Side-chain changes in a minibinder directed at Escherichia coli NapG

Asp94 of the ferredoxin-type protein NapG from Escherichia coli lies in a loop, with the hydrophobic Val93 on one side and a second acidic residue, Glu96, just beyond it in a helix. This patch formed part of the site addressed by an 85-residue minibinder. All structures and outcomes described here were computed, by predicting each complex and assessing its interface, and none was measured.

Target sequence: SGVRLRPPGAINENAFASACVRCGQCVQACPYDTLKLATLASGLSAGTPYFVARDIPCEMCEDIPCAKVCPSGALDREIESIDDARMGLAVLVDQENCLNFQGLRCDVCYRECPKIDEAITLELERNTRTGKHARFLPTVHSDACTGCGKCEKVCVLEQPAIKVLPLSLAKGELGHHYRFGWLEGNNGKS

Starting binder sequence: QSEEEIMQKIAELFQEFIEKYGYQEYEKIKEKFIEFAKENGYEDDIDYLLEEFEKKNLNFHDFLVLSLVFPGNYEKILRILKRLQ

Predicted structure:
């Protein structure tokens, strides 16, 4: 149902299923019940760990217990800081329904981000001719977002307007057009 | 079959593909899915959509991603794809 993300420290997805020994130790080590094991319906990914941001996001534990218990290196035990995790990238996929893009004042994704003002900012957009109808647009910065999913979890919409995507999926035109302030290119301001 | 019915079939197949194989390399996920679709008997459906998306200048990779994000909401998916033009 929801998009599946790997725990912090995971190696690239193309090698993850081969490296994971399906021991389940990362799931047992997670103190927040974030991680689940994929069922047999997942084919080659059966038995591997994942989480769904909207269900239970990653709490970005400083000691990274899930990665530290991994025996095979599918989760990199050498990760030094949880801030270096790249579980995915938050993308504002639904500007139509995001309250801030409709001109309302919402800040829950911004306020709940563990990397506030680094991974997410509220960017002022106003009519420069009149200065009226200002909007404060949630903007994700790809160089700092860890992909923890708290922003997706707390979005007030039934279907969140901000969603964390695996990095392999986030770099298409979709990720480009709905991010403001990201470093991969300008979204029409310059 | 209508274009929407074909989109639904392919989107559901993509969900199955992702559940079985996870997220392959970014540049190859579309190509690997197309192979999977042909192997499972959807060659005509996938060829039809690829042709229609090319005609309309719609990004097929983004369609696949949005089908995971907004399952079953093809009107919204198409609106988003058109905005990415």

The first step made the change p.Ile80Asn in helix 5 of the binder, where the isoleucine had only grazed target Val93 and Leu174. The variant was predicted to bind about as well as the starting design, which was retained. Asn80 kept a marginal contact with Val93, and the binder shifted on the target, bringing its Tyr26 against target Leu174. Position 80 appeared peripheral enough to accept a neutral polar group.

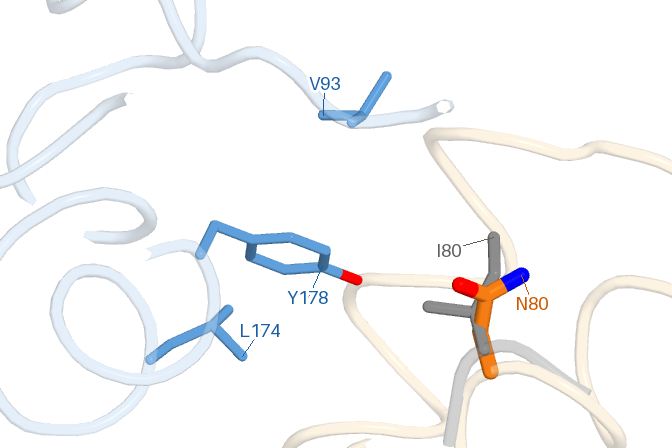
The change p.Ile80Asn near target Val93, Leu174 and Tyr178, with the old side chain in gray, the new one in orange and target residues in blue. The close-ups each come from a single predicted structure, whose polar contacts are dashed; the discussion ignores those that don't recur across predictions.

The next change, p.Phe70Tyr, added a hydroxyl to a binder loop residue whose ring rested on target Val93 and Asp94. This design was predicted to bind better and became the best design so far. Tyr70 preserved both contacts, also lay against target Gln159 and Lys163, and hydrogen bonded to the backbone of target Pro160. The hydroxyl probably supplied a directional anchor without sacrificing the aromatic packing.

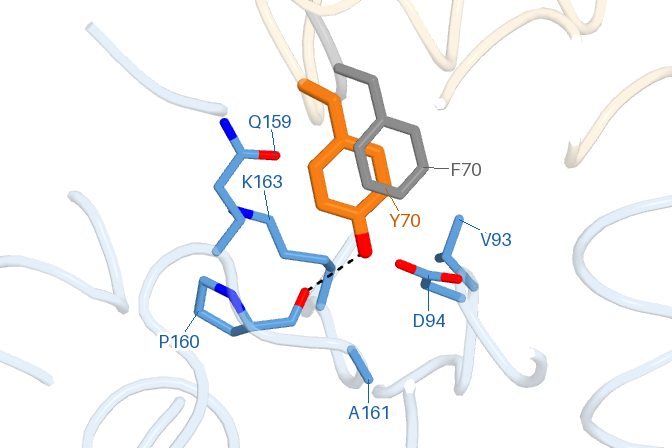
The change p.Phe70Tyr among target Val93, Asp94, Gln159, Pro160 and Lys163.

In the Tyr70 design, binder Ile80 lay against target Asp94, and p.Ile80Glu replaced it with an acidic residue. Predicted binding was worse, and the change was discarded. Glu80 sat close to the carboxylates of target Asp94 and Glu96. Because neutral asparagine had been tolerated here, charge repulsion was a likelier cause than the loss of a hydrophobic side chain.

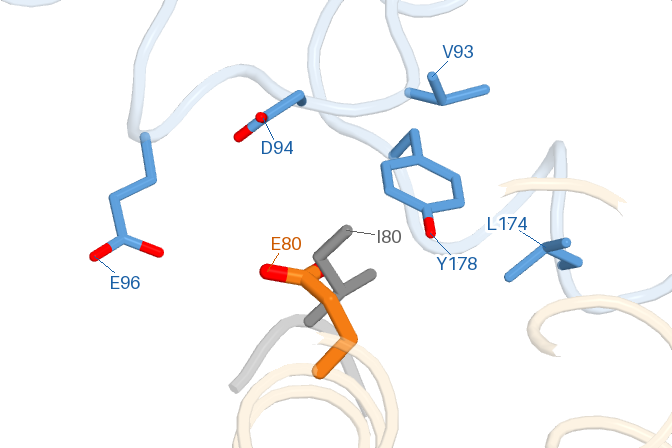
The change p.Ile80Glu beside target Val93, Asp94 and Glu96.

The change p.Tyr26Asp, in binder helix 2, removed a ring that had contacted target Lys171 and Gly172. The variant was predicted to bind much like the best design so far, so Tyr26 stayed. Asp26 hydrogen bonded to target Asn14, while binder Ile29 met target Leu169. Target Glu173 gained a hydrogen bond from binder Asn59 but also came near the like charge of binder Asp62. These gains and losses may have offset one another.

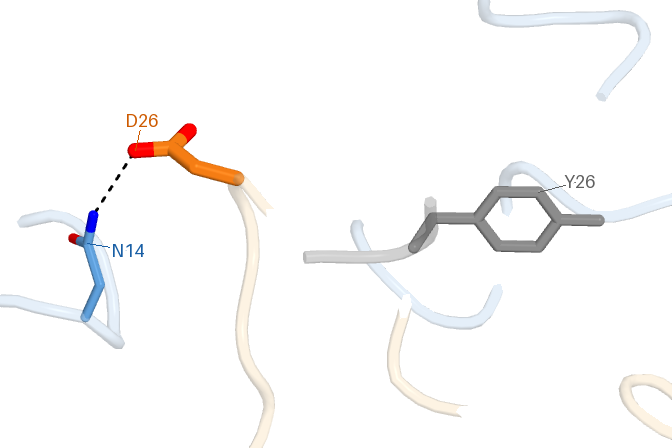
The change p.Tyr26Asp near target Asn14, with the earlier binder superimposed on the new pose.

Binder Gln24, a loop residue in faint contact with target Ser168, was then altered by p.Gln24Met. The design was predicted to bind slightly better, and Met24 was carried forward. Its backbone hydrogen bonded to Ser168, and elsewhere binder Arg79 gained a salt bridge with target Asp94. Neither contact used the methionine side chain, so the small benefit may have reflected a subtle reseating of the binder.

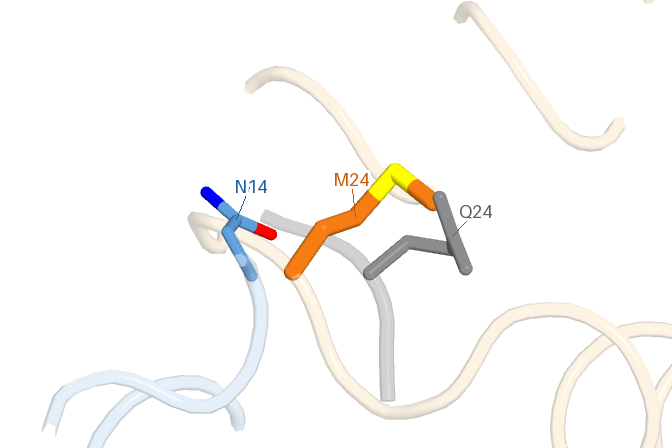
The change p.Gln24Met, shown with target Asn14.

The following step combined p.Glu19Val in helix 1, p.Met24Tyr in the adjoining loop and p.Leu68Tyr in helix 4. Glu19 had brushed target Ser42 and Ser45, Met24 had made its backbone bond to target Ser168, and Leu68 had just reached target Val3 and Leu169. Predicted binding was essentially unchanged, and none of the three was kept. Val19 contacted target Arg4 and Ser42 and bonded through its backbone to Ser45. Tyr68 settled against Val3 and Leu169 and hydrogen bonded to the Arg4 backbone. However, Tyr24 lost the Ser168 bond, and binder Val69 lost its backbone bond to target Lys163, which suggested that new contacts had come at the expense of existing ones.

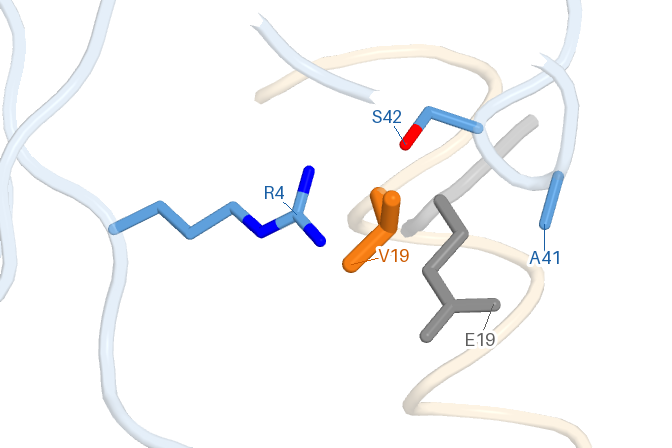
The change p.Glu19Val beside target Arg4, Ala41 and Ser42.

Another combination comprised p.Ile29Leu in helix 2, p.Asp44Glu in helix 3 and p.Val69Ala in helix 4. Ile29 had lightly touched target Ser168 and Leu169, Asp44 had no stable target contact, and Val69 had both rested on target Lys163 and bonded to it through the backbone. The result was predicted to bind better, and all three changes entered the best design so far. Leu29 packed against Leu169, Glu44 still had no stable partner, and Ala69 retained both interactions with Lys163. Along binder helix 4, His61 gained a hydrogen bond to the Leu169 backbone, Asp62 a salt bridge with target Lys171, and Val65 a contact with target Leu165. The smaller alanine may have let this helix settle differently, but the benefit could not be assigned to any one change.

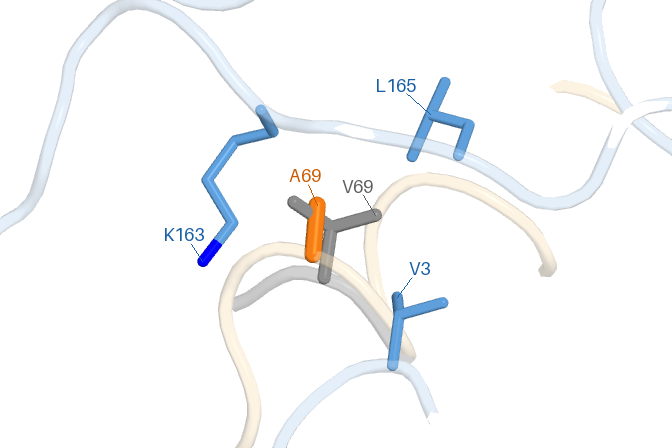
The change p.Val69Ala near target Val3, Lys163 and Leu165.

The changes p.Tyr23Asp, p.Pro71Ser and p.Leu84Phe were next made together. In the binder's loops, Tyr23 had lain on target Pro166 and hydrogen bonded to the backbone of target Arg4, while Pro71 had skimmed target Ser1 and Gly2. Leu84, in helix 5, had contacted target Phe180 and Gly181. This variant was predicted to bind far worse and was dropped. It could not be placed reliably on the target, so its contacts were unknown. Loss of the Tyr23 interactions was one plausible cause, although a loosened loop at position 71 or crowding at position 84 could also have contributed.

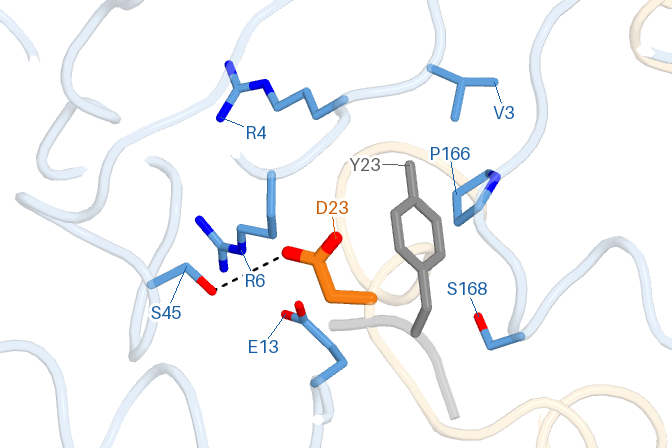
The change p.Tyr23Asp, shown with target Val3, Arg4, Glu13, Pro166 and Ser168.

With p.Asp62Leu, a hydrophobic residue replaced the helix 4 carboxylate that had paired with target Lys171. The design was predicted to bind worse, and Asp62 was retained. Leu62 leaned on target His177 and Tyr178, while the hydrogen bonds from binder Met24 and His61 disappeared, as did the contact between binder Val65 and target Leu165. The new packing apparently did not compensate for the salt bridge and the contacts lost with it.

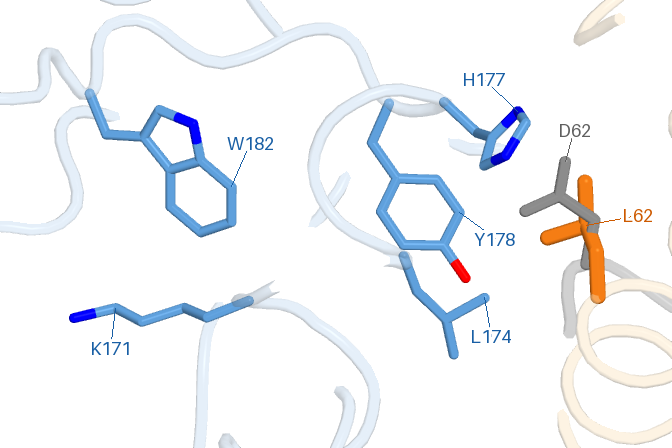
The change p.Asp62Leu among target Lys171, Leu174, His177 and Tyr178.

The reversion p.Tyr70Phe removed the hydroxyl that bonded to the target Pro160 backbone, leaving the ring that contacted target Val93, Asp94 and Lys163. Binding was predicted to be far worse than for the best design so far, which kept its tyrosine. Phe70 maintained the ring contacts and also reached target Gln159, but the Pro160 bond was gone. So were the links from binder Met24 to target Ser168 and from binder Arg79 to target Asp94. Together with the earlier forward change, this pointed to the hydroxyl as an anchor that helped position the wider interface.

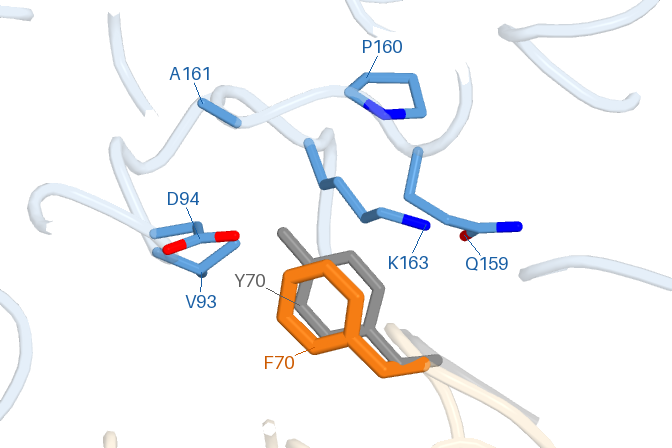
The change p.Tyr70Phe among target Val93, Asp94, Gln159, Pro160 and Lys163.

Binder Asp62, the partner of target Lys171, was changed again by p.Asp62Phe. The variant was predicted to bind far worse and was not kept. No dependable arrangement of the complex emerged from which to read contacts. Both hydrophobic replacements had removed the charge pair, and the larger, more rigid ring was perhaps harder to accommodate than leucine.

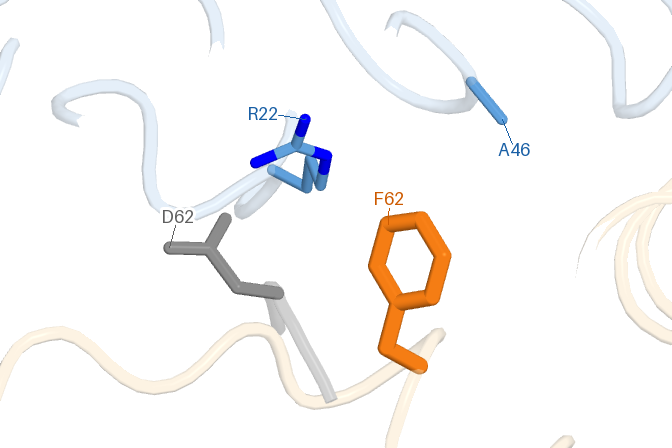
The change p.Asp62Phe with target Arg22 and Ala46, the earlier binder being superimposed on the new pose.

In helix 5, p.Arg79Ala truncated a side chain that had formed salt bridges with both target Asp94 and Glu96. Worse binding was predicted, and the arginine stayed. Ala79 made no lasting contact with the target, and binder Arg83 gave up its packing against Glu96 while meeting target Gln95 and Tyr178. The acidic patch seemed to favor a positive partner, consistent with the penalty for glutamate at neighboring binder position 80.

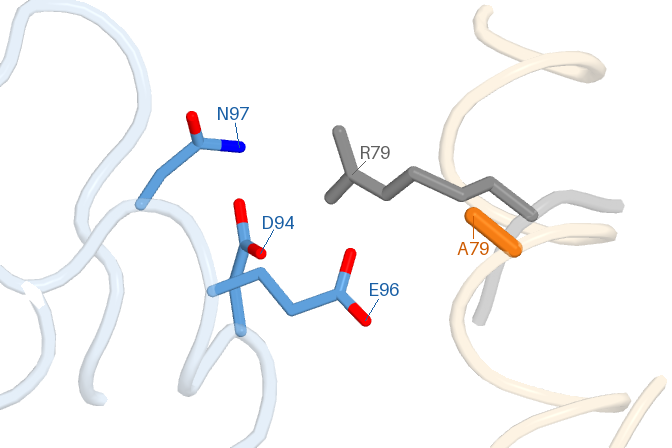
The change p.Arg79Ala opposite target Asp94, Glu96 and Asn97.

A further step joined p.His61Trp with p.Lys76Arg and p.Arg79Lys. His61 had bonded to the backbone of target Leu169, Lys76 had paired with target Asp94, and Arg79 had bridged target Asp94 and Glu96. The combination was predicted to bind worse and was set aside. Trp61 found no consistent contact, Arg76 paired with Glu96 instead of Asp94, and Lys79 scarcely reached Glu96. The salt bridge between binder Asp62 and target Lys171 was also lost. Helix 5 had kept its charge, so side-chain reach and geometry may have mattered, although the tryptophan could equally have been responsible.

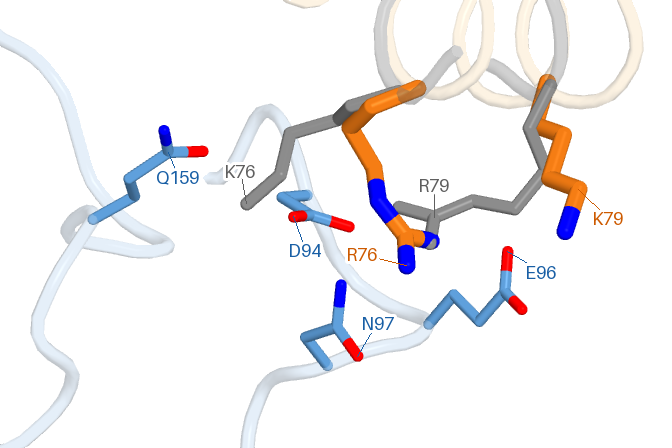
The changes p.Lys76Arg and p.Arg79Lys near target Asp94, Glu96, Asn97 and Gln159.

The change p.Lys20Tyr altered a helix 1 residue in glancing contact with target Ser42, Leu44 and Ser45. The variant was predicted to bind about the same as the best design so far, and Lys20 remained. Tyr20 rested against target Gly43 and Leu44 and formed a backbone-to-backbone hydrogen bond with Leu44. Elsewhere, binder Asp62 parted from target Lys171 and binder Val65 from target Leu169, losses that probably cancelled the local gain.

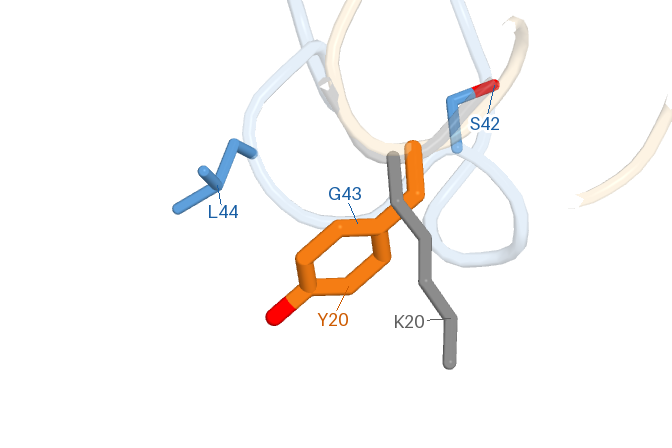
The change p.Lys20Tyr beside target Ser42, Gly43 and Leu44.

The best design overall carried p.Gln24Met, p.Ile29Leu, p.Asp44Glu, p.Val69Ala and p.Phe70Tyr. It was predicted to bind far better than the starting design, and its interface was modelled with confidence.

Final binder sequence: QSEEEIMQKIAELFQEFIEKYGYMEYEKLKEKFIEFAKENGYEEDIDYLLEEFEKKNLNFHDFLVLSLAYPGNYEKILRILKRLQ

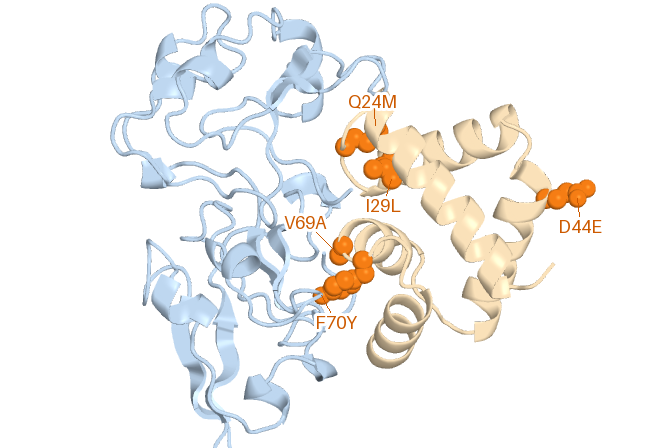
The whole final complex, with the target in pale blue, the binder in pale orange and the side chains that differ from the start as orange spheres.

Most clearly, the predictions favored tyrosine at binder position 70, with its ring on target Val93, Asp94 and Lys163 and its hydroxyl within reach of the Pro160 backbone. They also favored complementary charges: binder Arg79, accompanied by Lys76 and Arg83, facing target Asp94 and Glu96, and binder Asp62 facing target Lys171. In the preferred model, nonpolar surfaces from binder Tyr26, Leu29 and Val65 covered target Leu169, while binder Leu66, Ile80 and Leu84 met target Phe180. Binder Tyr23, Met24, His61 and Ala69 added hydrogen bonds involving backbone atoms, although most of these supporting positions were not tested singly. The predictions disfavored removing the Tyr70 hydroxyl, truncating Arg79, placing an acid at position 80 and putting leucine or phenylalanine at position 62. Extra contacts around target Ser42 to Ser45 brought no predicted advantage when established ones were lost along with them.